Interviewer: The target is chitosanase from Actinomycetes: MSQGKKDGVGALGQFIYFDALVMHGPGSDHASFGGIRATARKHASPPSEGGDETEWLNAVLDARVKVVREEAAHDDTSRVDTEQRTFLKARNLDLRTPLVWRTYGDRYEIS

The starting minibinder is: SRKEILEKKLKELKEELKEVAETPEEKELAKVLVDIVDLFLKAKDVKFQKVLVLAFSDKVEEFKGKVNKKQIEIMKEMIKTMIKIVEISQ

All structures and binding effects here are computed, not measured.

Which way does binding move with the binder mutations K50I, D58S and I88V?

Designer: Neither way appreciably, by prediction, so the starting design remains the incumbent. In binder helix 3, I50 trades contacts with target L95 and L99 for packing on target I110. S58 hydrogen-bonds to target D19, which repels the original aspartate, but loses a salt bridge to target R79. Position 88 makes no steady contact. Gains and losses may cancel.

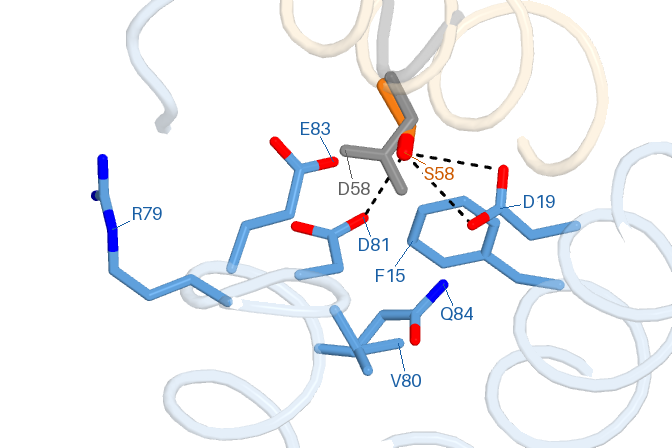
D58S near target F15, D19 and R79, with the old side chain gray, the new one orange and target residues blue. The close-ups each come from a single predicted structure, whose polar contacts are dashed; the text counts only contacts that most of the models share.

Interviewer: Does the K59R, I88V mutant gain or lose affinity?

Designer: It loses predicted affinity and is dropped. R59 keeps the packing on target V22 and adds a salt bridge to target D19, while binder A55 loses target F15. These contacts don't clearly explain the decline.

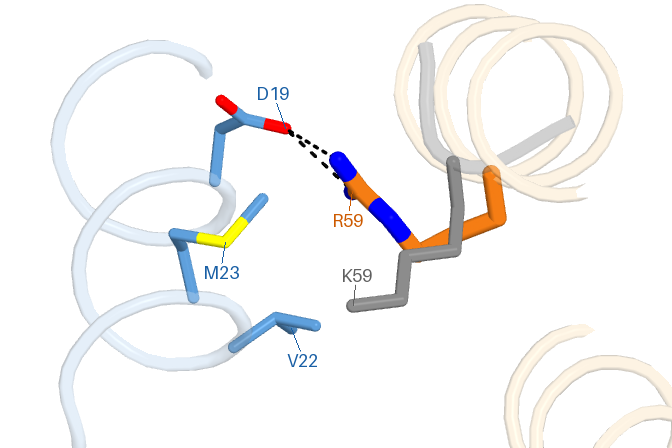
K59R beside target D19, V22 and M23.

Interviewer: What do E62Q, K64R and V86L do to the strength of the complex?

Designer: They weaken it in the model, so the incumbent stays. Q62 only grazes the target, and L86 settles against target I110. Binder positions 60 and 64 both lose backbone hydrogen bonds to target Y104, which may outweigh the added packing.

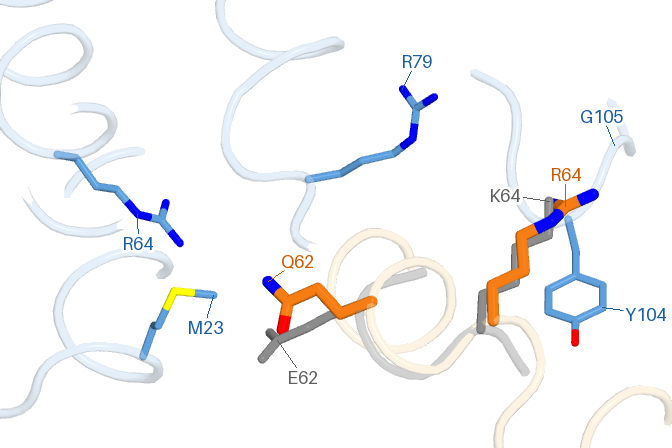
K64R and E62Q with target M23, R79 and Y104.

Interviewer: Would V51E, A55D and K64M outcompete the incumbent?

Designer: No, this mutant is predicted to lose badly, and it cannot be placed reliably. In the incumbent, V51 rests on target A11, Q14 and F15, and A55 on target F15 and F18. Burying carboxylates against those rings is probably costly, though K64M could contribute.

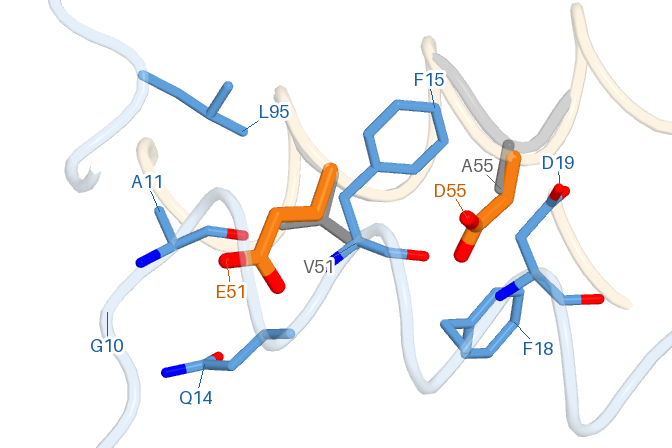
V51E and A55D laid onto the earlier design's pose, near target A11, F15 and F18.

Interviewer: How do you evaluate the effect of V51I, A55M and S57P on affinity?

Designer: Predicted affinity falls sharply, and none is kept. P57 loses serine's hydrogen bond to target W101, and proline tends to disrupt helices. The larger M55 reaches target V22, while binder I36 and L39 come off target F18. Either helix distortion or crowding could be responsible.

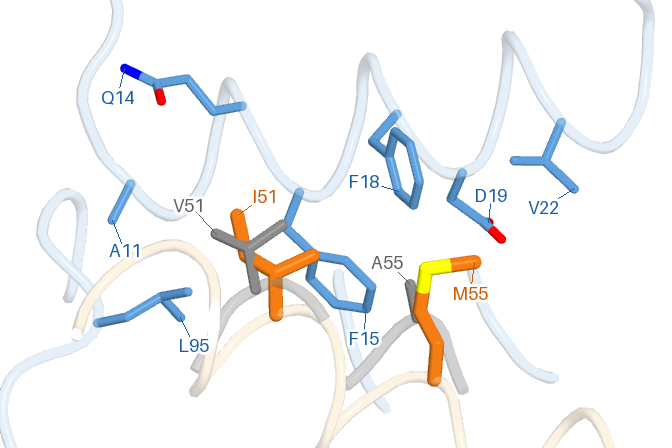
V51I and A55M against target Q14, F15, F18 and V22.

Interviewer: What would you expect from D58A, K59R and I72V?

Designer: I'd expect stronger binding, and this becomes the incumbent. A58 gives up the salt bridge to target R79 but still touches target F15, without holding a negative charge near target D19 and E83. R59 pairs with that same D19, and V72, in helix 4, stays on target Y104. Since K59R also appears in a losing mutant, relief of repulsion at 58 may matter, although the mutant carrying S58 only ties.

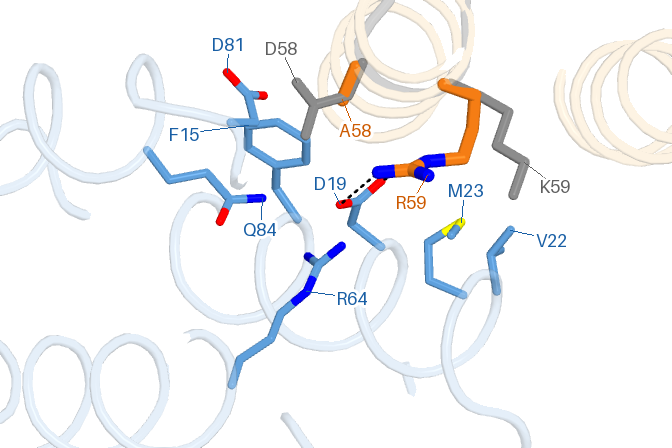
D58A and K59R near target F15, D19, V22 and M23.

Interviewer: In which direction do K50I and K64R move binding?

Designer: Upward in the prediction, and both are carried forward. I50 exchanges a hydrogen bond to the backbone of target L95 for nonpolar contact with target I110. Binder R64, in a loop, stays on target Y104 despite approaching the positive target R79, and binder G65 gains a backbone bond to that tyrosine as positions 60 and 64 lose theirs. Both mutations appear earlier without a gain, so context seems important.

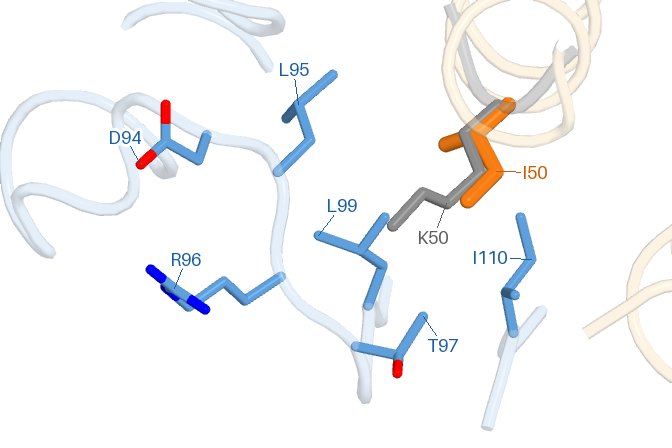
K50I among target L95, L99 and I110.

Interviewer: Is affinity gained or lost with K47Y, L54I, E61Q and R64K?

Designer: Much is lost, by prediction, with no dependable bound structure, so the incumbent holds. There, K47 hydrogen-bonds to the backbone of target D94 and L95, L54 sits among target F15, F87, L95 and W101, and E61 pairs with target R79. Disturbing these together may be too much.

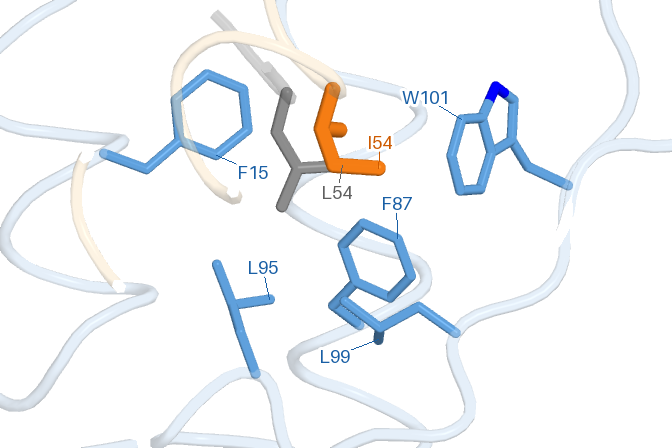
L54I with target F15, F87, L95 and W101.

Interviewer: How do F48E, E62A, F63Y and K69P affect the strength of the complex?

Designer: They strengthen it in the model, giving a new incumbent. A62 replaces a hydrogen bond to target S78 with a backbone-to-backbone bond to target D76, and binder A58 gains target V80. E48 lets go of target M1, Y63 only brushes target Y104, and P69 has no steady contact. Helix 3 may seat better, but no single mutation can take the credit.

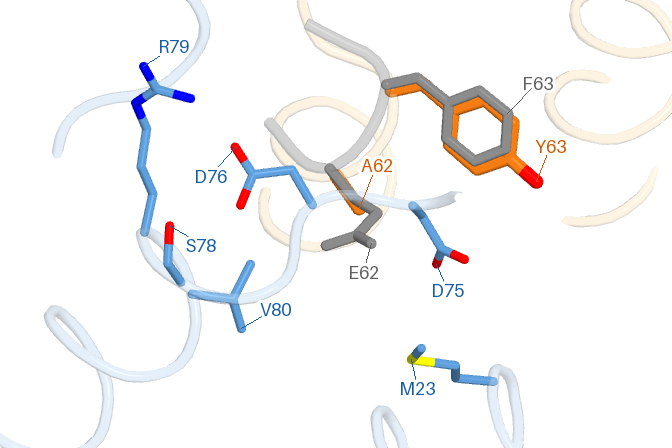
E62A and F63Y near target D76, S78 and V80.

Interviewer: Would the A58D, Y63F mutant outcompete that design?

Designer: No, it is expected to lose by a wide margin. Position 63 hardly meets the target either way, whereas D58 returns a negative charge beside target D19 and E83. That repulsion is the likelier cause, despite a new hydrogen bond to target Q84.

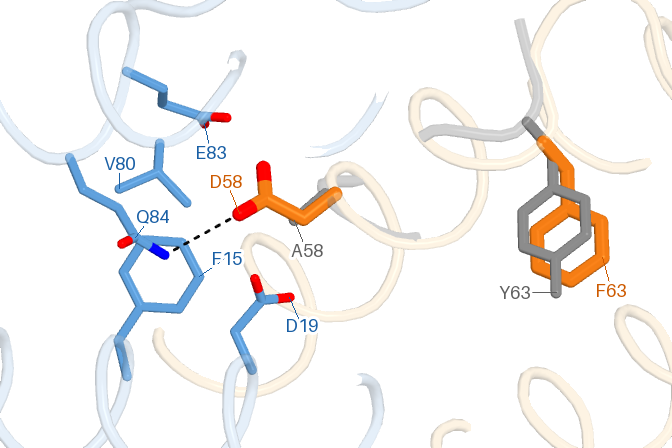
A58D and Y63F, with target D19, E83 and Q84.

Interviewer: What is your assessment of affinity with V51D and I83H?

Designer: Computed affinity decreases greatly, and no trustworthy pose emerges. The incumbent's V51 lies against target M1, A11, Q14 and F15, and its I83, in helix 4, against target W101, Y108 and I110. Both patches are largely nonpolar and probably suit the original side chains, which stay.

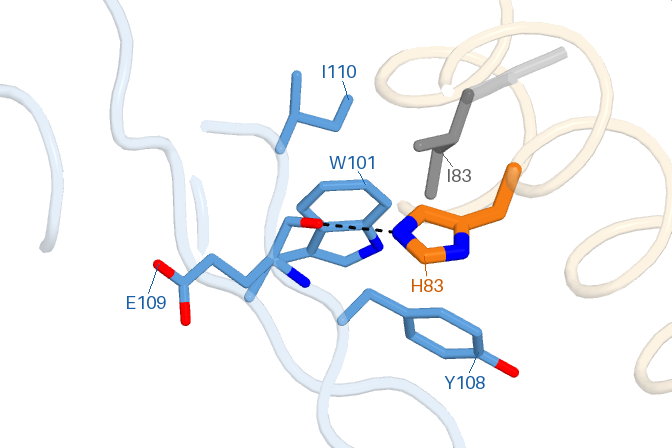
I83H beside target W101, Y108 and I110.

Interviewer: What should I expect from R59Q and R64I?

Designer: Expect much weaker binding, so both arginines stay. Q59 still touches target V22 but loses the salt bridges to target D19 and D75, while I64 keeps the packing on target Y104. That suggests the charge at 59 matters here, though it isn't changed alone.

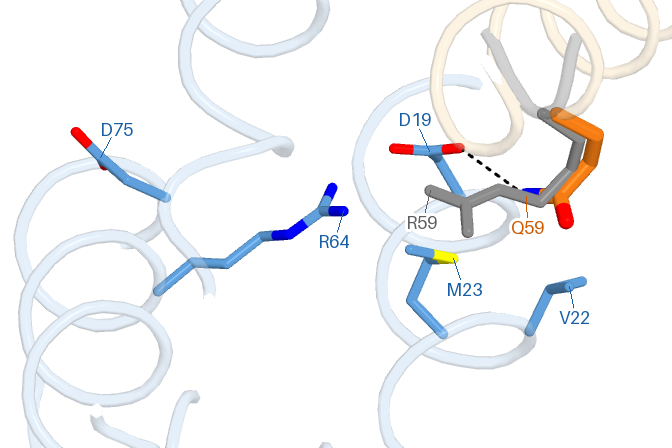
R59Q near target D19, V22 and D75.

Interviewer: Which way does binding go with K47W, A58F and R59E?

Designer: It deteriorates steeply in the prediction, and the mutant is discarded. W47 gives up lysine's salt bridge to target D94 and its bonds to the nearby backbone. E59 faces target D19 with a like charge. F58 reaches further, to target E83 and Q84, but any benefit seems to be swamped.

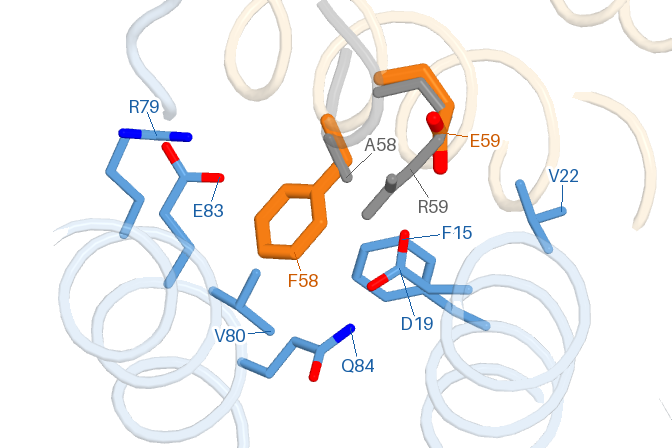
A58F and R59E with target F15, D19, E83 and Q84.

Interviewer: Does the L54Q, A62I, K66L, K76Y mutant gain affinity or lose it?

Designer: It is predicted to lose a great deal, and its placement is uncertain, so nothing carries over. Q54 puts a polar amide where leucine meets target F15, L95 and W101. Also removed are K66, which bonds to the backbone of target H74, and K76, which pairs with target D106. Any of these could hurt.

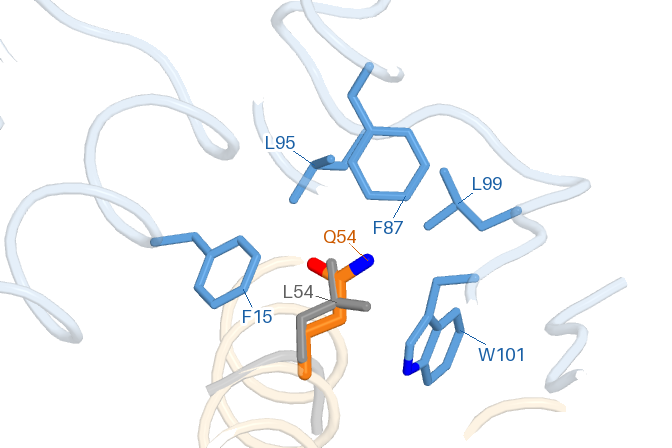
L54Q among target F15, L95 and W101.

Interviewer: What happens to the complex's strength with I36N and L54I?

Designer: Nothing notable in the model, so the incumbent stays. N36, in helix 2, nearly leaves target F18, and I54 keeps target F15 and W101 while losing target L95. This suggests L54I alone doesn't account for the earlier loss alongside K47Y, E61Q and R64K.

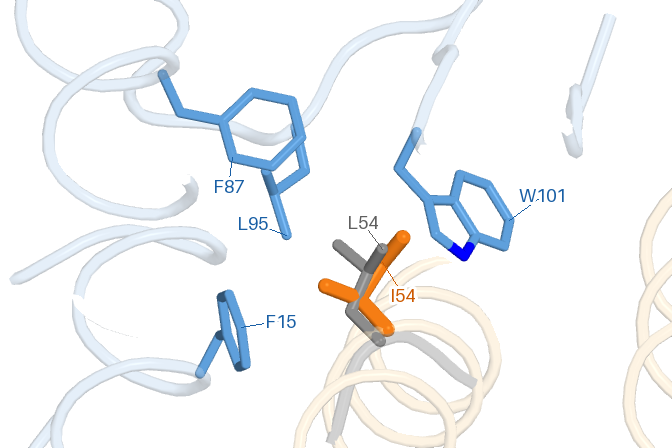
L54I beside target F15, L95 and W101.

Interviewer: Would E48F, I50K, R59M and E61K beat the incumbent to the target?

Designer: No, the prediction has this mutant losing. M59 lies on target V22 and M23 but cannot form arginine's salt bridges. K61 switches from target R79 to target D81 and E83. K50 bonds to the backbone of target L95, while binder K47 loses its hydrogen bonds there. The new pairings apparently don't repay the old.

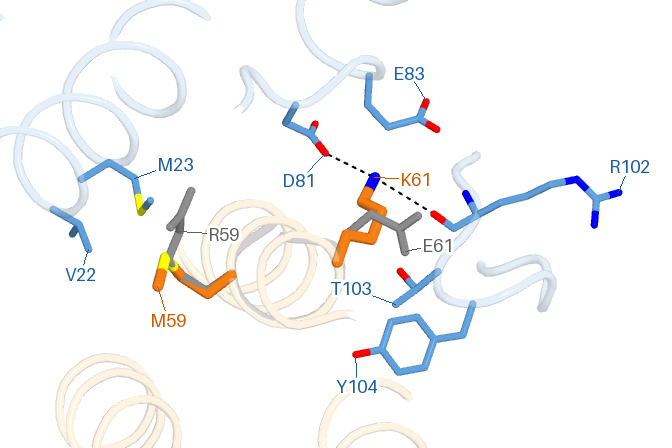
E61K and R59M with target V22, M23, D81 and E83.

Interviewer: How do you judge the effect of I36M, R64K and V72I on affinity?

Designer: No discernible effect is predicted, and they aren't adopted. M36 keeps target F18 and adds target V22, while K64 and I72 both stay against target Y104. These conservative swaps seem to do the same jobs.

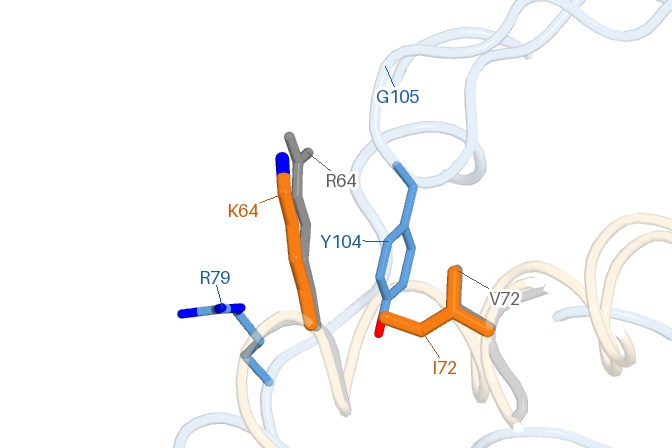
R64K and V72I around target R79, Y104 and G105.

Interviewer: What would you expect with L54H, Y63W, R64W and G65M?

Designer: I'd expect weaker binding, leaving the incumbent in place. H54 contacts target F15, F87, L99 and W101, but burying its polar ring probably carries a cost. W64 gains a backbone bond to target Y104 as M65 loses one, and W63 remains peripheral.

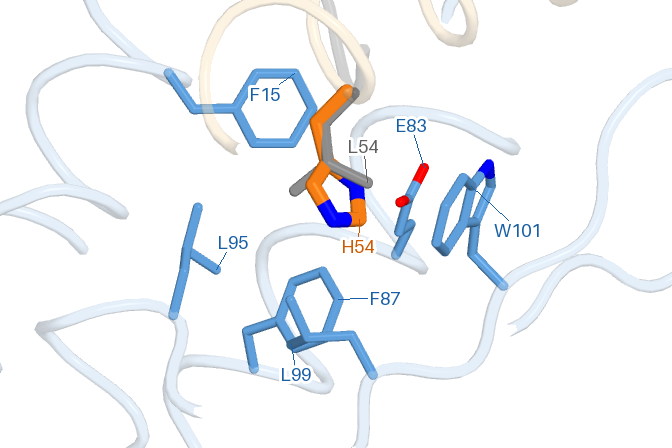
L54H among target F15, F87, L99 and W101.

Interviewer: Which design comes out best overall?

Designer: The one carrying F48E, K50I, D58A, K59R, E62A, F63Y, K64R, K69P and I72V. Its interface is modelled with confidence, and its predicted binding is far better than the starting design's. Its sequence is: SRKEILEKKLKELKEELKEVAETPEEKELAKVLVDIVDLFLKAKDVKEQIVLVLAFSARVEAYRGKVNPKQVEIMKEMIKTMIKIVEISQ

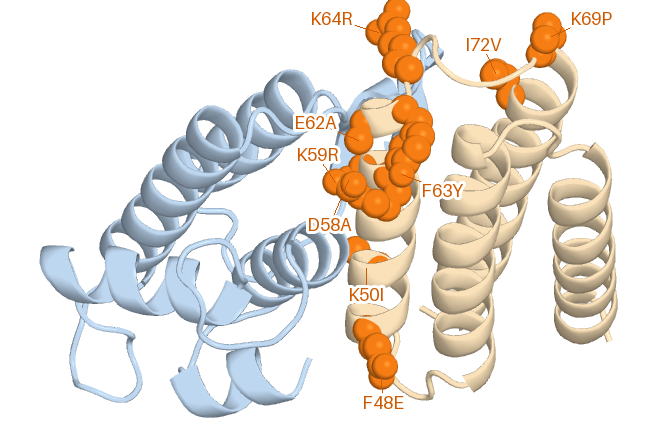
The whole final complex, with the target pale blue, the binder pale orange and side chains that differ from the start as orange spheres.

Interviewer: What does this target want from a binder?

Designer: The predictions favor a nonpolar face on helix 3, with V51, L54 and A55 covering the patch around target F15, F18 and W101. Isoleucine also seems acceptable at 54. Binder S57 hydrogen-bonds to that tryptophan, and helix 4 lays I79 and I83 against target Y108.

Near the acidic target D19, they favor a small, uncharged alanine at 58 beside arginine at 59. Around the edge, binder K47, E61 and K76 complement target D94, R79 and D106, respectively, while the loop after helix 3 offers packing and backbone hydrogen bonding to target Y104. Binder positions 36 and 72 look more forgiving.

Because the mutations come in groups, individual preferences are inferences. Still, the predictions argue against acids at binder positions 51, 55, 58 and 59, polar replacements at 54 and 83, and proline at 57.